Interviewer: The target is a bacterial carboxymuconolactone decarboxylase protein: MNAERYERGARMLAAVDGVAGLEVVETLAKSFPDFARYVVEFPFGDIYTREGLGLRERELATVAALCALGNALSQLRVHVHAALHVGCKPGEVVEVVMQMAVYAGFPAALNGLSVVREVFAETGIQLPLD

The starting design is a 70-residue minibinder: SEEERKKERRKREKRFLEFLFEAVEEAIAILYDKKKKGGKLTKKERKRIKKIEKKKQSVLDAQEELRDAQ

Here is the predicted structure of the unmutated complex.
């Protein structure tokens, strides 16, 4: 049922990124309400609710994928926030992004580290990490 | 129908605002719990509390606006 799927997704979105995540969807829904519904229902309602992978691991994988794409930095920023929200350590996020220099090249990794720096500054995490 | 689609959209919006309100309340509770446990709130944390309290009022206004449109 659509209502159950939507509710499940909204609850998962709140668990993954809290107020910040819900605000992104709120803003999207003002212009593109059907697409905002798709964002809630499928990624968060259908995929993220599967038991085979925990939220920490899902967010680290997502950070890797968005960093490696190289053209998705605004979404990378969202998911760096989400990774911290679900309990990933700052060092784990940095390690994932540095690893992308191996698989996506230094430009993608450097752009990803810029996003990490900005998000860490916003959240009070000081660099360098020990 | 178009009327059915509008009704479903309003139901989703109403439910979404409930989740957003719950998330805002939880964020406020976490920040005030730090204060109660003897931690001092930093200038940044006080700014965050003010911002989140503003968001709370914005969500309440949106819920009332949606209710009034019925």
């Amino acid at each position: 049922m659509n209502a159950e799927r939507y509710e499940r997704g909204a609850r998962m979105l709140a668990a993954v990124d809290g107020v910040a995540g819900l605000e992104v969807v709120e803003t999207l829904a003002k212009s593109f309400p059907d697409f905002a519904r798709y964002v809630v229902e499928f990624p968060f309602g259908d995929i993220y609710t599967r038991e085979g992978l925990g939220l920490r691991e899902r967010e680290l994988a997502t950070v890797a994928a968005l960093c490696a794409l190289g053209n998705a930095l605004s979404q990378l920023r969202v998911h760096v926030h989400a990774a911290l929200h679900v309990g990933c350590k700052p060092g784990e996020v940095v390690e994932v992004v540095m690893q992308m220099a191996v698989y996506a090249g230094f430009p993608a990794a450097l752009n990803g580290l810029s996003v990490v720096r900005e998000v860490f500054a916003e959240t009070g995490i000081q660099l360098p990490l020990d | 129908s178009e009327e059915e689609r509008k009704k479903e959209r309003r139901k989703r919006e109403k439910r979404f605002l409930e989740f957003l309100f719950e998330a805002v309340e939880e964020a406020i509770a976490i920040l005030y719990d730090k204060k109660k446990k003897g931690g001092k709130l930093t200038k940044k944390e006080r700014k965050r509390i003010k911002k989140i309290e503003k968001k709370k009022q914005s969500v309440l206004d949106a819920q009332e606006e949606l209710r009034d449109a019925q």

Where do they meet?

Designer: Mostly on target helices, between Ala3 and Arg37 and at Ala121 and Glu122. All structures and binding effects here are computed, not measured, and may be mistaken.

Interviewer: Binder Arg9 touches target Pro33 and forms a salt bridge with Asp34. Would p.Arg9Pro leave binding unaffected?

Designer: No, predicted binding drops sharply, and no reliable pose emerges. Proline cannot make that bridge and probably disrupts the binder's first helix.

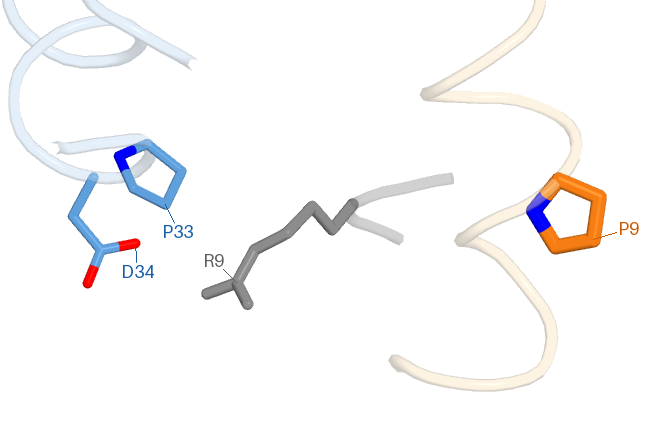
p.Arg9Pro on the earlier pose near target Pro33 and Asp34, with the old side chain gray, the new orange and target residues blue. Throughout, dashed lines are the polar contacts of just the one model drawn; some don't hold up in repeat predictions, and the text doesn't count them.

Interviewer: On the binder's second helix, Lys55 pairs with target Glu23 and Glu26. What is expected of p.Lys55Asn?

Designer: Likely much weaker binding than the start, with uncertain placement. Short, neutral asparagine presumably cannot replace lysine between those acids.

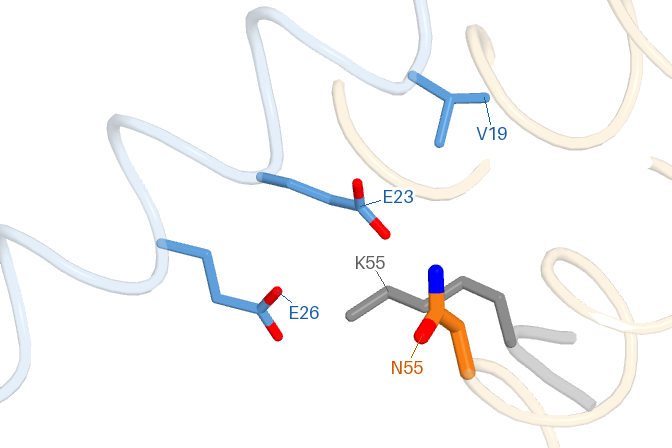
p.Lys55Asn on the earlier pose, near target Val19, Glu23 and Glu26.

Interviewer: Binder Arg15 pairs with target Glu7 near target Arg11, and binder Leu20 touches target Leu22. Which binds more tightly, p.Arg15Lys with p.Leu20Tyr, or the start?

Designer: The start, by a wide predicted margin. The variant has no dependable pose. Tyrosine may be too bulky, but this step cannot separate the changes.

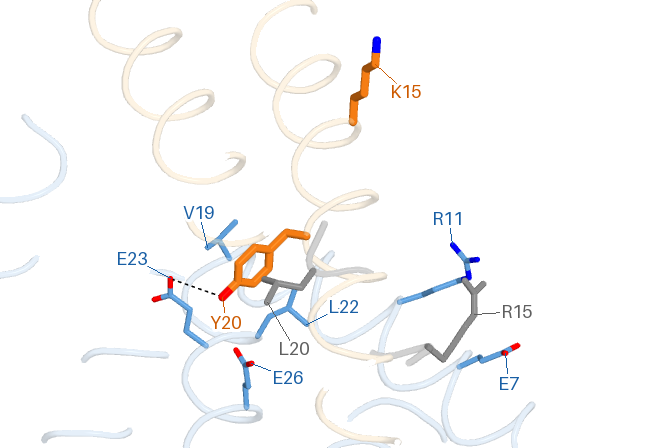
p.Arg15Lys and p.Leu20Tyr near target Glu7, Arg11 and Leu22.

Interviewer: Binder Arg12 lies against target Tyr6 and Arg37, and binder Phe16 against target Leu22, Val25 and Glu26. With p.Arg12Met and p.Phe16Trp, would binding stay the same?

Designer: No, it is expected to decrease, and the new contacts are unclear. The larger ring might fit poorly, though either change could be responsible.

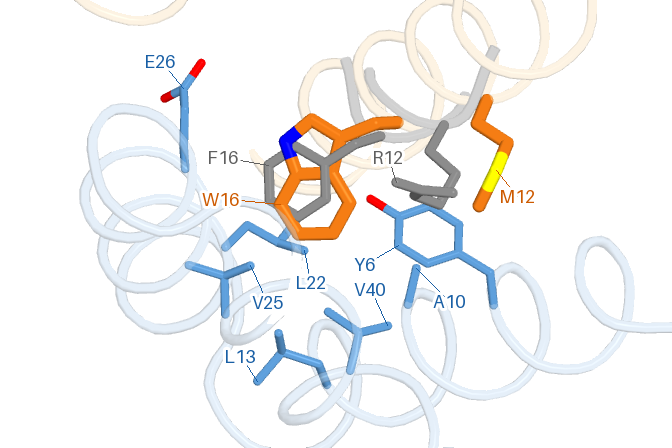
p.Arg12Met and p.Phe16Trp near target Tyr6, Leu22, Val25 and Glu26.

Interviewer: Next come p.Arg9Tyr, p.Phe19Trp and p.Ala23Ser. The arginine meets target Pro33 and Asp34, the phenylalanine target Glu7, Ala10 and Arg11, and the alanine target Val19. Should binding be worse?

Designer: Yes, far worse in the prediction, with no settled pose. A lost salt bridge, extra bulk and a hydroxyl beside valine could each contribute.

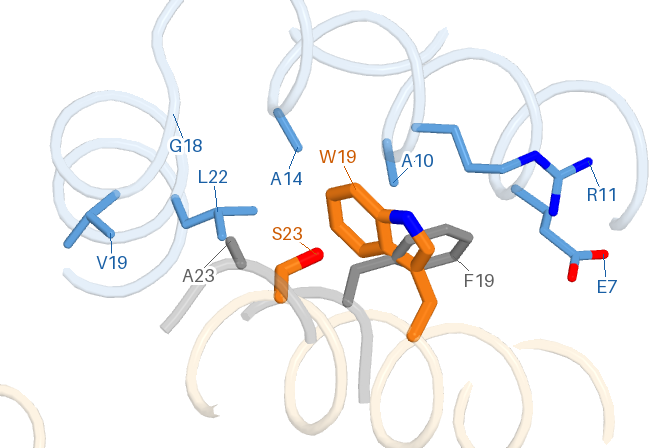
p.Phe19Trp and p.Ala23Ser near target Ala10, Arg11 and Val19.

Interviewer: Binder Val24 also touches target Val19. Is it true that p.Val24Glu would make no difference?

Designer: No, modelled binding falls steeply, and the binder cannot be placed reliably. Burying a charge against valine is probably costly.

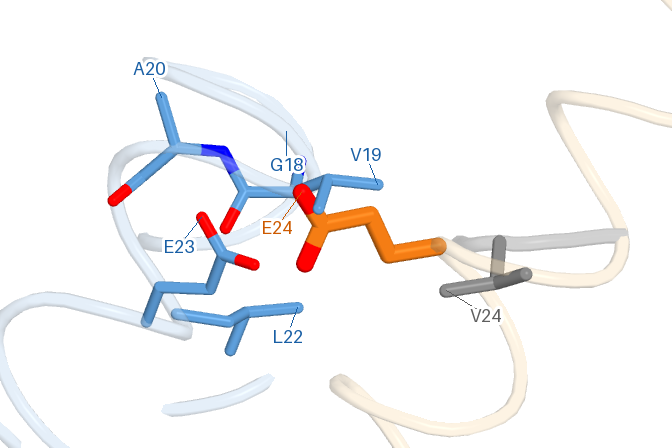
p.Val24Glu on the earlier pose, near target Val19, Leu22 and Glu23.

Interviewer: What is the outlook for p.Arg12Met with p.Ala23Phe, replacing the arginine by target Tyr6 and Arg37 and the alanine by target Val19?

Designer: Likely severely impaired, again without a trustworthy pose. Phenylalanine may crowd the interface, but methionine's effect is never isolated. The start remains the best design so far.

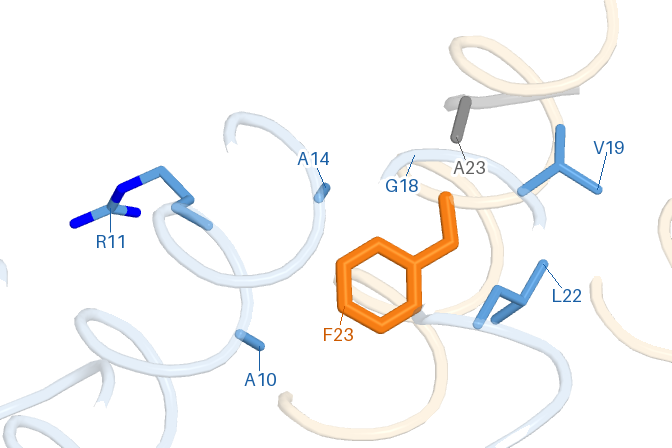
p.Ala23Phe near target Ala14, Gly18 and Val19.

Interviewer: Compare the start with p.Arg15Ile, which replaces the arginine paired with target Glu7 beside Arg11. Which binds more tightly?

Designer: The variant is predicted to, so it carries forward. Isoleucine rests against target Tyr6 and Glu7. Binder Phe19 and Ala23 gain target Ala14 and Gly18, respectively, while binder Arg9 leaves target Pro33 and binder Lys55 loses its bridge to target Glu23. Nonpolar packing and less repulsion from target Arg11 plausibly outweigh the losses.

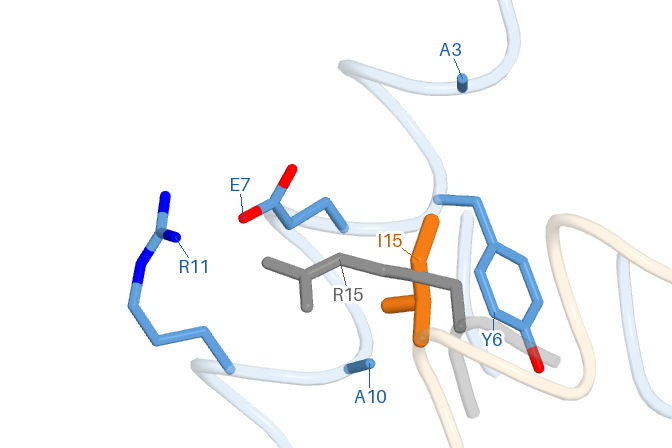
p.Arg15Ile near target Tyr6, Glu7 and Arg11.

Interviewer: Binder Lys51 has no lasting target contact. If p.Lys51His were the only difference, would binding remain the same?

Designer: No, predicted binding increases, and the change is kept. Histidine lies against target Glu23 and hydrogen-bonds to it, while binder Lys55 regains its bridge there. Histidine may help hold that glutamate in position.

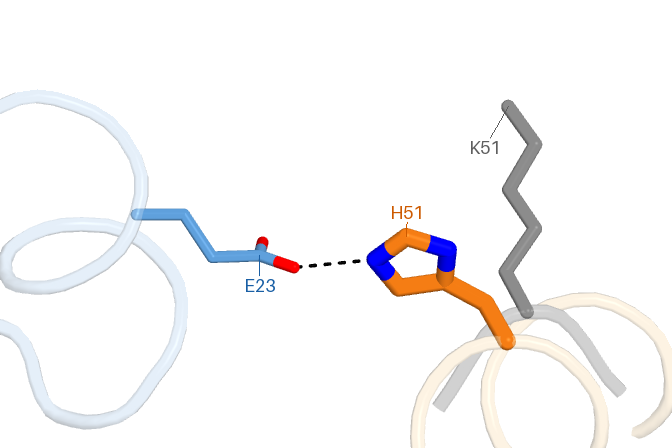
p.Lys51His beside target Glu23.

Interviewer: Binder Arg48 and His51 now both engage target Glu23, while binder Phe16 covers target Leu22, Val25 and Glu26. Should combining p.Phe16Leu, p.Arg48Lys and p.His51Ala weaken binding?

Designer: Yes, a large loss is expected, with no clear pose. Removing histidine's hydrogen bond may contribute, but the effects are entangled. None is kept.

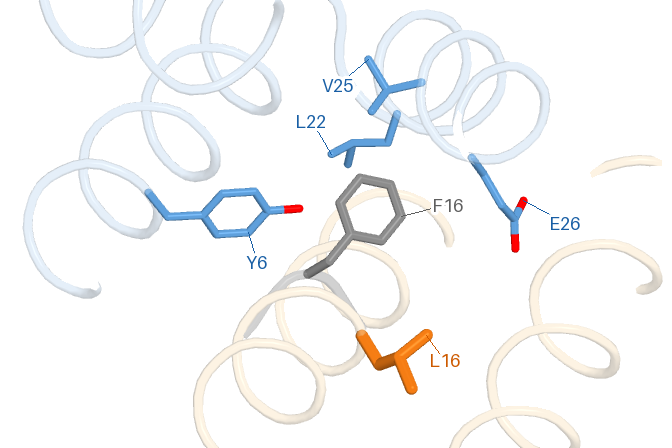
p.Phe16Leu on the earlier pose, near target Leu22, Val25 and Glu26.

Interviewer: Binder Lys11 touches target Ala3, and binder Phe19 lies on target Glu7, Ala10 and Arg11. Would p.Lys11Glu with p.Phe19Val leave binding unaffected?

Designer: No, computed binding rises, and both carry forward. The glutamate only grazes target Ala3, while valine fits against target Ala10, Arg11 and Leu22. Binder Glu22 gains a salt bridge to target Arg11, and binder Ala23 leaves target Gly18. The smaller side chain may make room for that bridge, though the credit belongs to the pair.

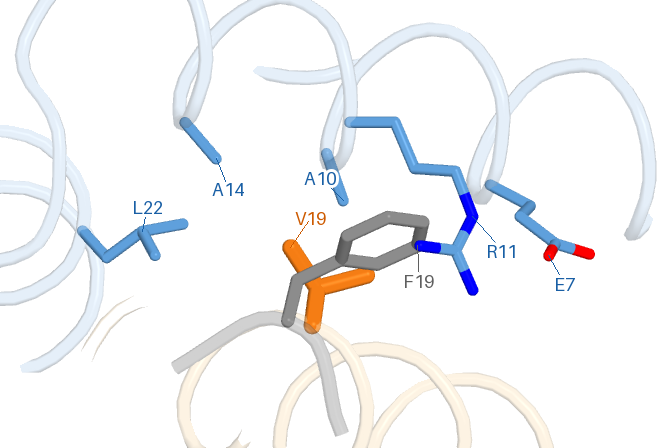
p.Phe19Val near target Ala10, Arg11 and Leu22.

Interviewer: What is expected of p.Phe16Leu alone, removing the ring over target Leu22, Val25 and Glu26?

Designer: Likely much weaker binding than the best design so far. The binder shifts, leucine finds no stable partner, and target Glu23 loses its packing with binder His51 and bridge to binder Lys55. The ring may steady this particular design.

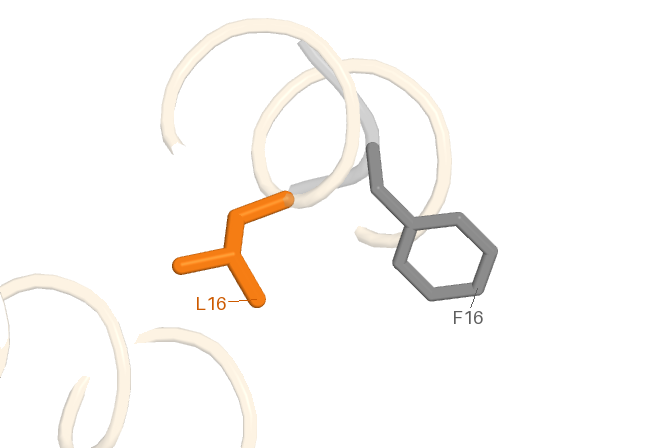
p.Phe16Leu, with the earlier binder laid onto the variant's pose.

Interviewer: Binder Lys44 touches target Ala121 and Glu122, hydrogen-bonding to the former's backbone. Which binds more tightly, p.Lys44Trp or the best design so far?

Designer: Neither; the predictions look equivalent, so lysine stays. Tryptophan touches target Glu122 and Thr123 and bonds to the Glu122 backbone, apparently an even trade.

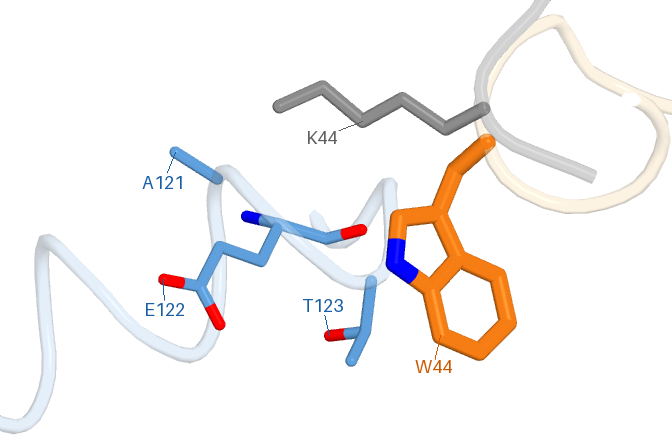
p.Lys44Trp near target Ala121, Glu122 and Thr123.

Interviewer: Suppose p.Phe16Leu and p.Lys44Ala remove both that ring over target Leu22, Val25 and Glu26 and that lysine by target Ala121. Would binding remain the same?

Designer: Yes, about the same in the prediction, and neither is kept. Leucine touches target Val25 and Glu26, while alanine only brushes target Ala121 through Gly124. Binder Leu20 gains target Val19, and binder Lys55 loses its bridge to target Glu23. The contacts don't explain why leucine is tolerated here.

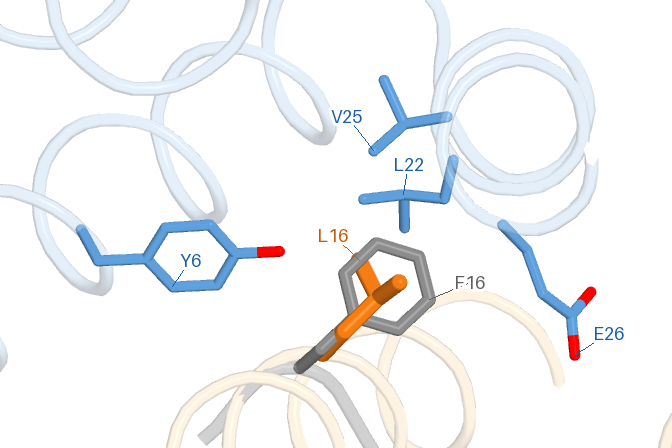
p.Phe16Leu near target Tyr6, Leu22, Val25 and Glu26.

Interviewer: Binder Arg12 meets target Tyr6 and Arg37, while binder Ile28 and Ile52 lack consistent target contacts. Should p.Arg12Leu, p.Ile28Leu and p.Ile52Leu together bind worse?

Designer: No, they are predicted to bind better, and all are kept. Binder Leu12 retains both partners, Leu52 reaches target Val19, and binder Leu28 still has no regular partner. Binder Arg9 gains a bridge to target Asp34 and binder Phe16 reaches target Tyr6, though binder His51 loses its packing against target Glu23. Less repulsion from target Arg37 and added nonpolar contact could both help.

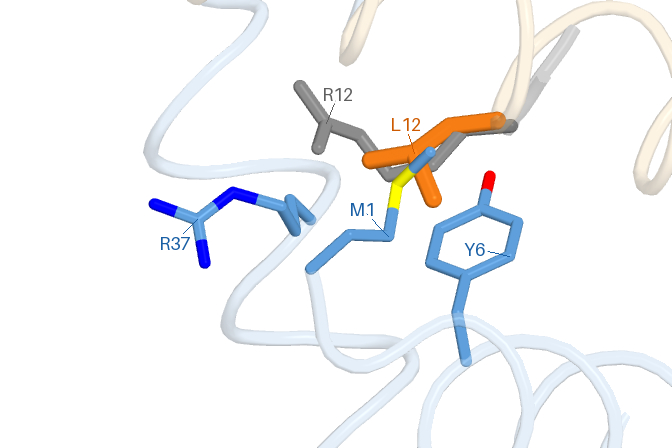
p.Arg12Leu near target Met1, Tyr6 and Arg37.

Interviewer: Binder Phe16 now covers target Tyr6, Leu22, Val25 and Glu26. Would p.Phe16Leu leave this design's binding unaffected?

Designer: Yes, predicted binding is essentially unchanged, so phenylalanine stays. Leucine keeps all those partners except Leu22. Perhaps the surrounding interface now depends less on the ring.

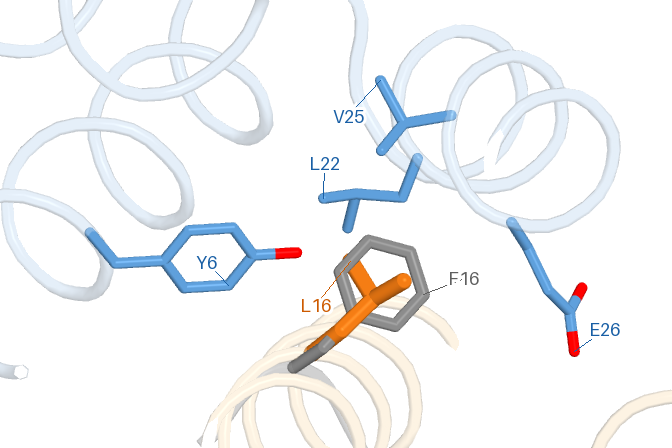
p.Phe16Leu beside target Tyr6, Leu22, Val25 and Glu26.

Interviewer: Which design ranks highest overall?

Designer: The one carrying p.Lys11Glu, p.Arg12Leu, p.Arg15Ile, p.Phe19Val, p.Ile28Leu, p.Lys51His and p.Ile52Leu. Its interface is confidently modelled, and it is predicted to bind far better than the start: SEEERKKERRELEKIFLEVLFEAVEEALAILYDKKKKGGKLTKKERKRIKHLEKKKQSVLDAQEELRDAQ

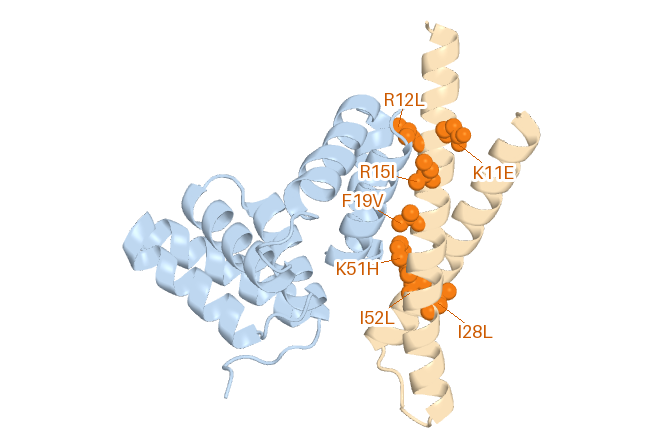
The final complex, with the target pale blue, the binder pale orange and side chains differing from the start as orange spheres.

Interviewer: What does this target want from a binder?

Designer: The predictions favor a nonpolar face on the binder's first helix: Leu12, Ile15, Phe16, Val19, Leu20 and Val24, joined by Leu52 from the second. These cover target Tyr6, Ala10, Val19, Leu22 and Val25. Support for binder Leu12, Val19 and Leu52 comes from combined changes, and leucine can replace binder Phe16 only in some designs.

Around that face, they favor complementary polar groups: binder Arg9 for target Asp34, binder Glu22 for target Arg11, binder His51 for target Glu23, and binder Lys55 for target Glu23 and Glu26. Binder position 44 looks tolerant.

In the binder, they disfavor proline at 9, glutamate at 24 and asparagine at 55. More tentatively, they argue against large aromatics at 19, 20 and 23, and positive charges at 12 and 15, next to the target's arginines.